# Tuning a nanobody against a bacterial coiled-coil protein

The target is a coiled coil domain-containing protein from Halomonadaceae, or possibly one domain of it. All structures and binding effects here come from computer models, and none is an experimental finding.

Target sequence: MNKRDDFIERMKANLEAWNAEIDILAAKAREAGDEARVKYHDDIERLKQRRDETRELLEELQQTSEAAWGTLRQGLEESWERLRKAFADASSHFK

Starting nanobody (113 residues): EVQLVESGGGVVQPGGSLRLSCVASRIISGPGLRAWYRQTPGNQRDWLATITASGTPLYADSVKGRFTVSRDNAKNTVYLQMNSLRPEDTALYYCRDSRNKYWGQGTLVTVSS

Backbone model:
């Protein structure tokens, strides 16, 4: 398996772990009561949107040729960092 | 069952401009990331540009500064404005919906003096 395929596989696995963490965070908001669920709804939805954008960029990275790989990889890494930051911000409400 | 329909291709002289459109059917679930690719015979499809649901664009180095991707989510439409066209831009141009992994049928662009 080449380095490109290894990177994509690792990112897919990491993204699935994020899916699980986002679901846990949404459940925590629901369990904390209606006030918490309403208060943090937009934060959770924004987090899901960033996850979706990151997943979609990963899909494009899989479709691209070697020539465009570097640019798409950089775009994916930037999207990943925005996802990580959004999750950290959202999760700070429930720690 | 998803329909992505590209349009706007044609014949243009070097230095000219074209605007491509890609309309997605209402069957595609929600606005997602759209991408433009192009292909010449015997070669892989080359990625050109990507635009996220929120409107953030990303460009391949070969087209940066000449091509602009944009979207109108109310119309399920993505555009590719191509300026300063060169003969090497001659290709079949494809739209892709990354969320559902669909391709359009392509629209032909020919840049020829």
């Amino acid at each position: 398996m080449n380095k490109r395929d290894d990177f994509i596989e690792r990112m897919k696995a990491n993204l699935e772990a994020w899916n699980a963490e986002i679901d846990i965070l949404a459940a925590k908001a629901r369990e904390a009561g209606d006030e918490a669920r309403v208060k943090y709804h937009d934060d959770i939805e924004r987090l899901k949107q960033r996850r979706d954008e990151t997943r979609e960029l990963l899909e494009e990275l899989q479709q691209t040729s070697e020539a465009a790989w570097g640019t798409l990889r950089q775009g994916l890494e930037e999207s990943w960092e925005r996802l990580r930051k959004a999750f950290a911000d959202a999760s700070s409400h429930f720690k | 069952e998803v329909q992505l329909v590209e349009s706007g291709g044609g014949v243009v002289q070097p230095g000219g401009s074209l605007r491509l459109s890609c309309v997605a059917s209402r069957i595609i679930s929600g606005p997602g990331l759209r991408a433009w690719y192009r292909q010449t015979p015997g070669n892989q499809r080359d990625w050109l540009a990507t635009i996220t649901a929120s409107g953030t664009p990303l460009y391949a180095d070969s087209v940066k500064g000449r091509f602009t991707v944009s979207r109108d989510n109310a119309k399920n439409t993505v555009y590719l404005q191509m300026n300063s066209l060169r003969p090497e831009d001659t290709a079949l141009y494809y739209c892709r919906d990354s969320r559902n992994k669909y391709w359009g049928q392509g629209t032909l662009v020919t840049v020829s003096s």

Residues are numbered sequentially along each chain, without an antibody numbering scheme.

The nanobody starts against a helical surface rich in glutamate. In CDR3, Arg96 forms salt bridges with target Glu59 and Glu60, Arg99 pairs with target Glu56, and Lys101 rests on target Glu59. The binder's Ser98 and framework Tyr37 hydrogen-bond to Glu60. Leu33 in CDR1 lies across target Glu56, Leu57 and Glu60, while Thr52 and Ser54 in CDR2 meet target Glu53. Nearby, the binder's Trp47 and Leu58 cover a less polar patch around target Thr71 and Leu72.

Round 1. T50S+R99D comes out far behind the starting design in the prediction. Thr50 in CDR2 only grazes target Leu57, Glu60 and Leu72, while Arg99 has its salt bridge to Glu56. The variant cannot be placed confidently on the target. Putting aspartate beside a glutamate plausibly turns attraction into repulsion, though the swaps are not tested separately.

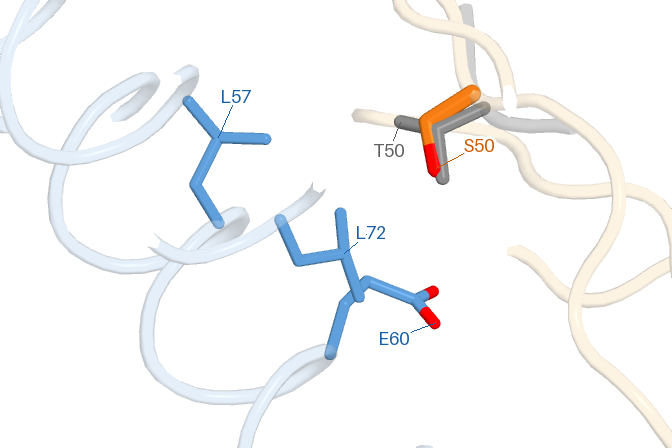
T50S beside target Leu57, Glu60 and Leu72, with the old side chain gray, the new one orange and target residues blue. Each close-up shows one of several predicted models, with close polar atoms joined by dashes; the text follows the consensus of the predictions, so the two can differ.

Round 2. S54A is expected to be a stronger binder and becomes the working design. Ser54 in CDR2 hydrogen-bonds to target Glu53, whereas alanine keeps no lasting contact. The contacts do not explain the gain, but evidently a modelled hydrogen bond can be expendable.

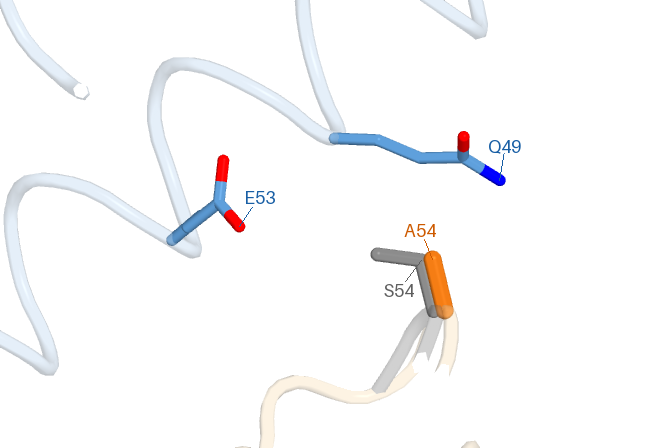
S54A with target Gln49 and Glu53.

Round 3. With S98Y, predicted binding is much weaker. The small CDR3 serine fits against target Glu56 and Glu60 and hydrogen-bonds to the latter. With tyrosine, no reliable binding position emerges. It still offers a hydroxyl, but at the end of a ring that probably does not fit here.

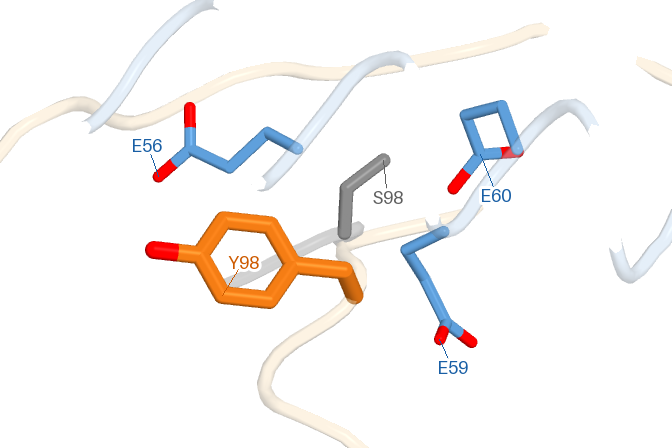
S98Y overlaid on the earlier design's pose, near target Glu56, Glu59 and Glu60.

Round 4. A35Y+Y59E falls far behind in the prediction. Ala35 in CDR1 just brushes target Glu60, Tyr59 in CDR2 just brushes target Thr71, and the variant has no dependable placement. Crowding at 35 or extra negative charge facing an acidic target could each be responsible.

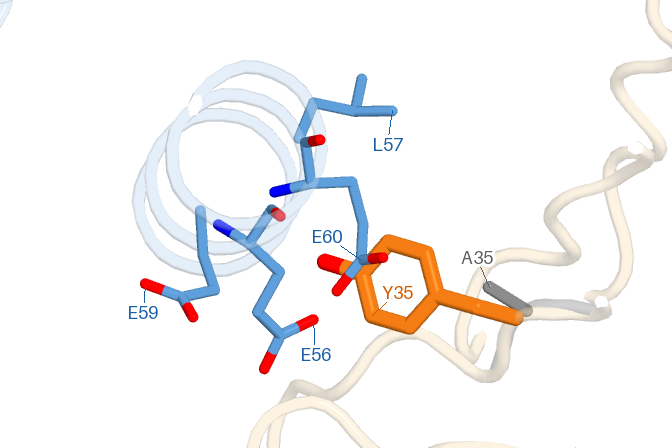
A35Y overlaid on the earlier design's pose, near target Glu56, Leu57, Glu59 and Glu60.

Round 5. R99H is expected to be a much weaker binder. Arg99 lies against target Glu56 and forms a salt bridge with it, and the histidine version finds no convincing fit. Histidine is shorter and mostly neutral, so it probably cannot stand in for arginine in this arrangement.

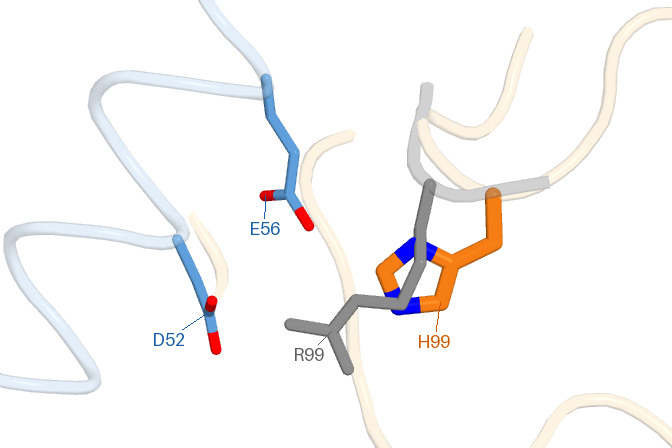
R99H overlaid on the earlier design's pose, near target Asp52 and Glu56.

Round 6. Predicted binding is far weaker with L33F. The CDR1 leucine nestles among target Glu56, Leu57 and Glu60, and its backbone hydrogen-bonds to Glu56. Phenylalanine leaves the complex uncertain. Both side chains are hydrophobic, which suggests the trouble is the broader, flatter shape.

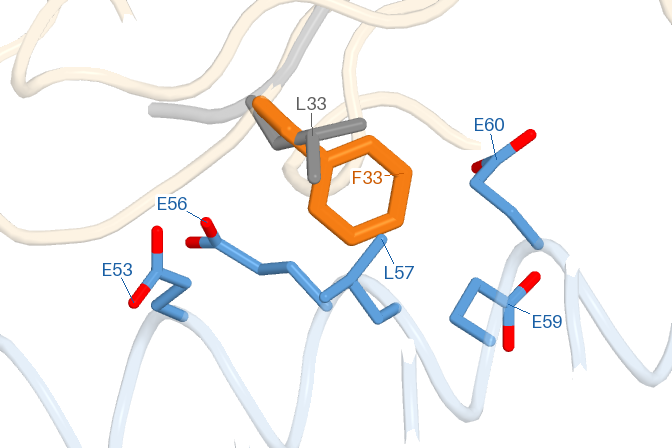
L33F overlaid on the earlier design's pose, near target Glu53, Glu56, Leu57, Glu59 and Glu60.

Round 7. S98R+R99Y comes out far behind in the prediction. It replaces both the serine bonded to target Glu60 and the arginine paired with target Glu56, and no clear binding mode results. CDR3 keeps its net charge, so the size and placement of side chains seem to matter too.

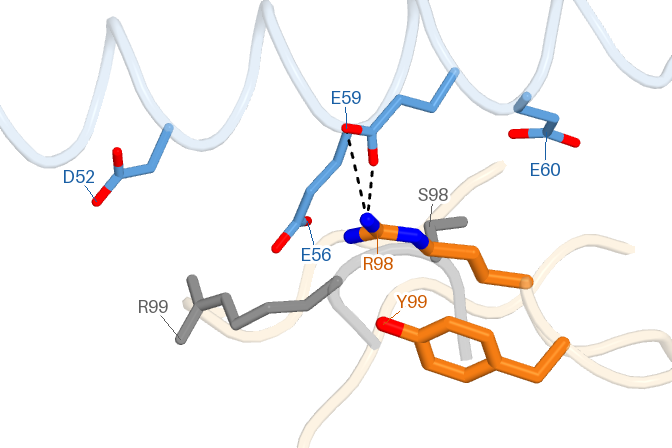
S98R+R99Y with target Asp52, Glu56, Glu59 and Glu60.

Round 8. G32E makes predicted binding much weaker. Gly32 in CDR1 only skims target Glu56, and the variant cannot be positioned with confidence. The new carboxylate may repel that glutamate, or the loop may need glycine's backbone freedom.

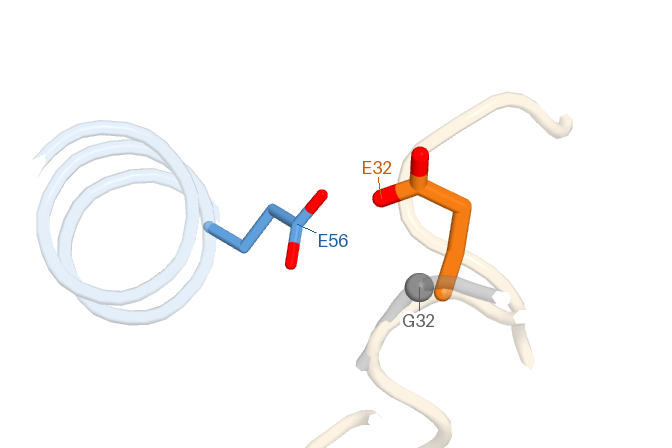
G32E overlaid on the earlier design's pose, near target Glu56.

Round 9. A54S+K101G comes out about level in the prediction, so the working design stands. The restored serine only grazes target Glu53, and glycine gives up Lys101's contact with target Glu59. Binder Arg96 also loses its salt bridge to Glu59, while Leu58 reaches target Gly75 and Ser98 bonds to the backbone of target Glu56. These gains and losses may cancel.

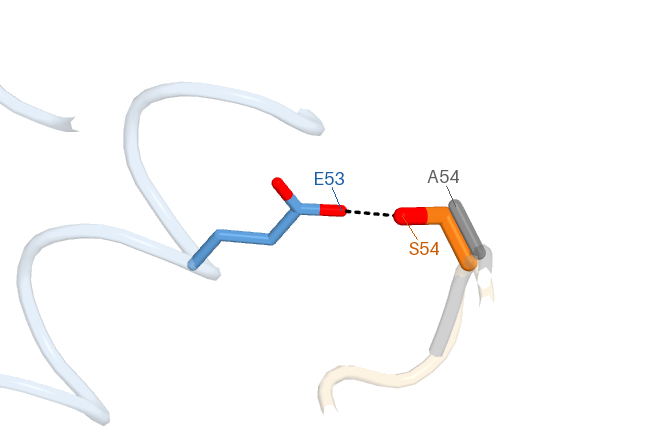
A54S with target Glu53.

Round 10. L58F+S98T is expected to be a weaker binder. In CDR2, Phe58 trades leucine's contact with target Leu72 for target Leu57 and Gly75. Thr98 keeps the hydrogen bond to Glu60 but leans on target Glu59 instead of Glu56. Binder Trp47 picks up target Thr64, while Arg96 and Lys101 lose their hold on Glu59. That loss may outweigh the new packing, though neither swap can be singled out.

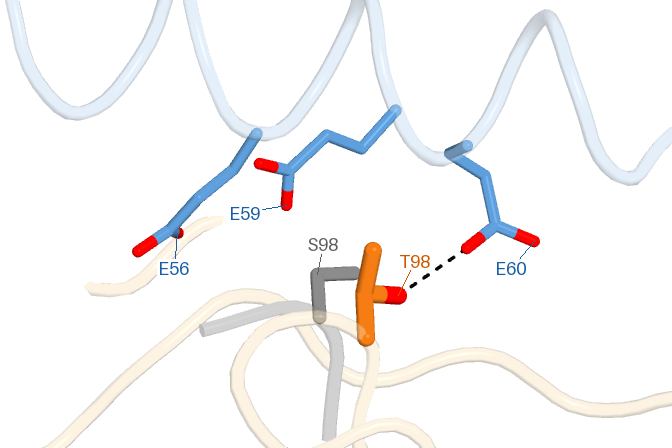
S98T with target Glu56, Glu59 and Glu60.

Round 11. With T50R, predicted binding is far weaker. Where threonine hardly touches the target, arginine makes a salt bridge to Glu60, but the nanobody shifts. Binder Ala53 and Thr56 gain hydrogen bonds, while Tyr37 loses its bond to Glu60, and Leu33 loses both its backbone bond to Glu56 and its packing on target Leu57. The salt bridge apparently costs more in fit than it returns.

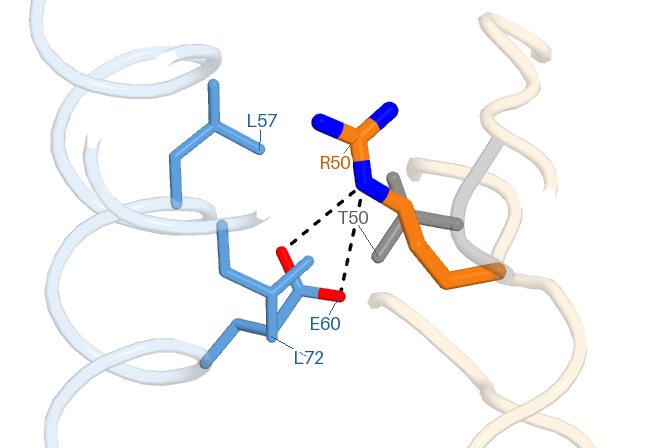
T50R with target Leu57, Glu60 and Leu72.

Round 12. L58P lands far behind in the prediction. Leu58 rests on target Leu72, and with proline the model settles on no trustworthy complex. Proline shortens the hydrophobic reach and removes a backbone NH, either of which could unsettle this part of CDR2.

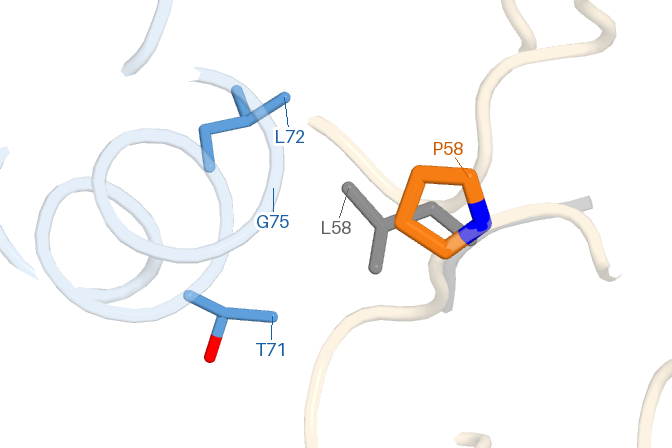
L58P overlaid on the earlier design's pose, near target Thr71, Leu72 and Gly75.

Round 13. A53S comes out ahead in the prediction and joins S54A in the working design. Ala53 in CDR2 has no stable contact, but serine hydrogen-bonds to target Glu56 through both backbone and side chain. The nanobody shifts: its Thr52 bonds to target Glu53 and meets target Leu57, and Ala54 settles against Glu53. Gone are Leu33's backbone bond to Glu56, Leu58's contact with Leu72 and Arg96's salt bridge to Glu59. A better-anchored CDR2 seems to repay those losses.

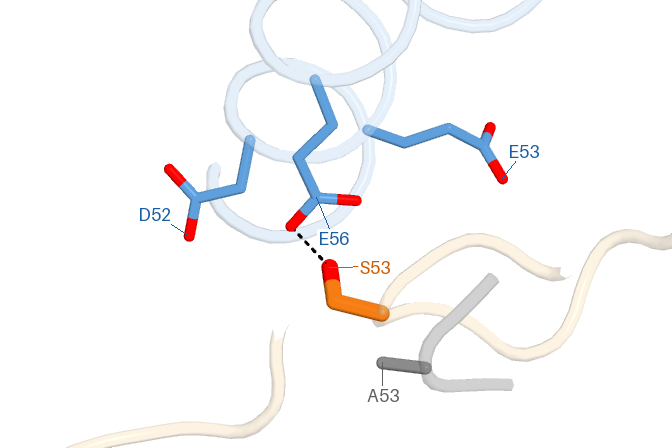
A53S with target Asp52, Glu53 and Glu56.

Round 14. T50D is expected to be a much weaker binder. Thr50 still sits lightly by target Leu57, Glu60 and Leu72, and aspartate yields no credible placement. Repulsion from Glu60 may contribute, but arginine also fared badly, so this spot may simply suit a compact, neutral threonine.

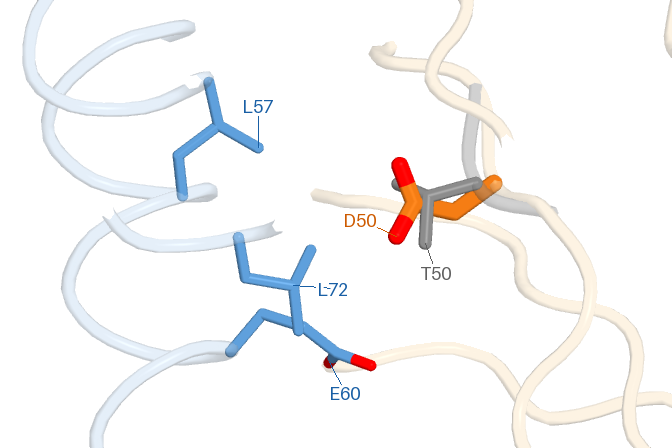
T50D overlaid on the earlier design's pose, near target Leu57, Glu60 and Leu72.

Round 15. Predicted binding is stronger with Y59F+R99H, and both swaps enter the working design. Binder Phe59 grazes target Thr71 just as tyrosine did. Arg99 by now has no steady partner, whereas His99 lies against target Glu59 and hydrogen-bonds to it. Binder Ser98 gains bonds to target Glu60 and Gln63, and Arg96 loses its salt bridge to Glu60. Unlike in round 5, replacing Arg99 sacrifices no salt bridge of its own, which may explain the reversal, although Y59F could also contribute.

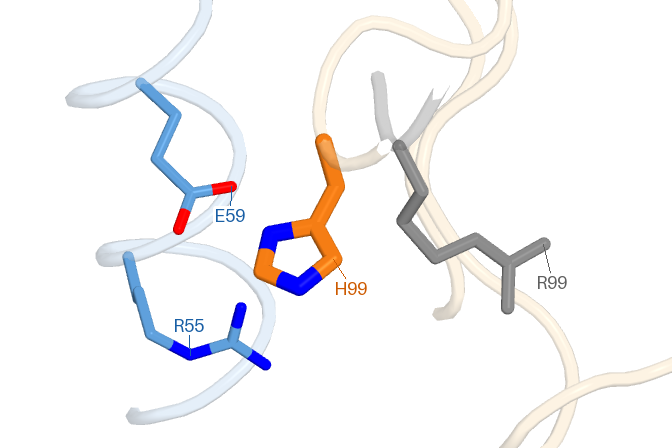
R99H with target Arg55 and Glu59.

Round 16. A54S comes out far behind in the prediction. Ala54 now tucks against target Gln49 and Glu53, and serine leaves the binding position unresolved. The same swap was tolerated alongside K101G in round 9, when this residue had little contact. Perhaps the closer fit no longer accommodates a hydroxyl.

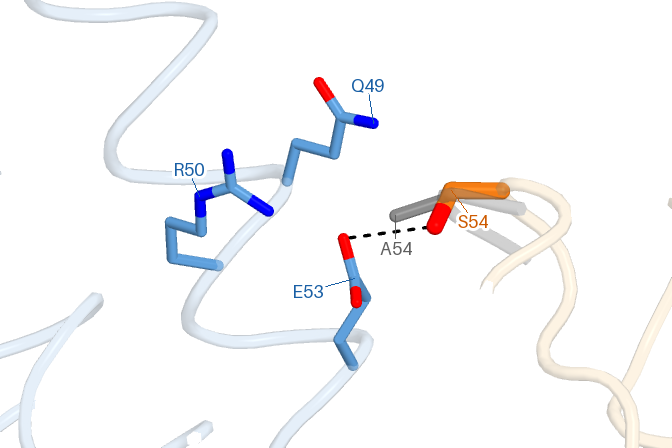
A54S with target Gln49, Arg50 and Glu53.

Round 17. A35R+F59T is expected to be a far weaker binder. Unlike the small alanine, Arg35 forms a salt bridge with target Glu60 and a hydrogen bond with Gln63, while binder Thr59 only brushes Thr71, as phenylalanine did. Binder Ser98 loses its bonds to Glu60 and Gln63, and Arg96 loses Gln63 too. The arginine seems to displace existing partners, though removing the ring at 59 may also hurt.

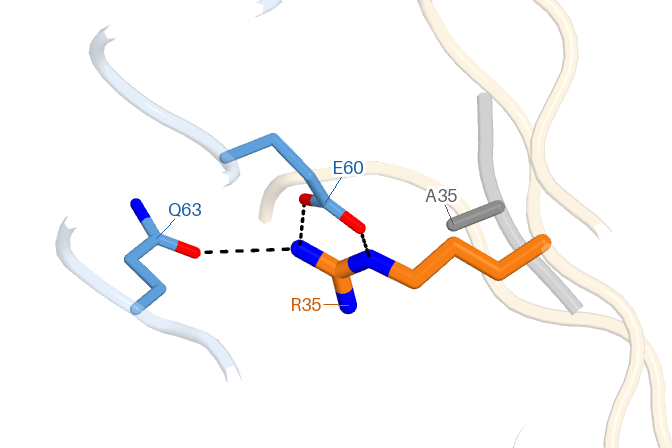
A35R with target Glu60 and Gln63.

The best design overall is the one from round 15, carrying A53S+S54A+Y59F+R99H. Its modelled interface is confident, and its predicted binding is much stronger than at the start.

Final nanobody: EVQLVESGGGVVQPGGSLRLSCVASRIISGPGLRAWYRQTPGNQRDWLATITSAGTPLFADSVKGRFTVSRDNAKNTVYLQMNSLRPEDTALYYCRDSHNKYWGQGTLVTVSS

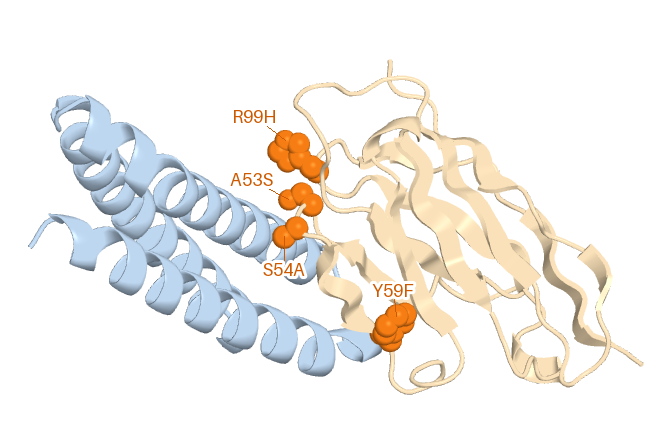
The final complex, with the target pale blue, the binder pale orange and side chains that differ from the start as orange spheres.

So what does this target want? The predictions favor meeting its glutamates with well-placed, mostly neutral hydrogen-bond donors. The binder's Thr52 and Thr56 serve target Glu53, Ser53 serves Glu56, His99 serves Glu59, and Tyr37 and Ser98 serve Glu60, while Arg96 and Ser98 hold target Gln63. Position 99 depends on context: arginine is favored while it pairs with Glu56, and histidine, tested with Phe59, once that pairing is gone.

They also favor closely fitted nonpolar side chains: binder Leu33 over target Leu57, Trp47 on target Ala68, Thr71 and Leu72, Leu58 on target Leu57 and Gly75, and Ala54 against target Gln49 and Glu53.

The predictions argue against extra bulk at binder positions 33, 35 and 98, proline at 58, and new acidic residues near the interface, though some of that evidence comes from paired swaps. Adding arginine merely because the target is acidic is disfavored too: at 35 and 50 it makes the salt bridge, yet existing contacts are lost and predicted binding is far weaker.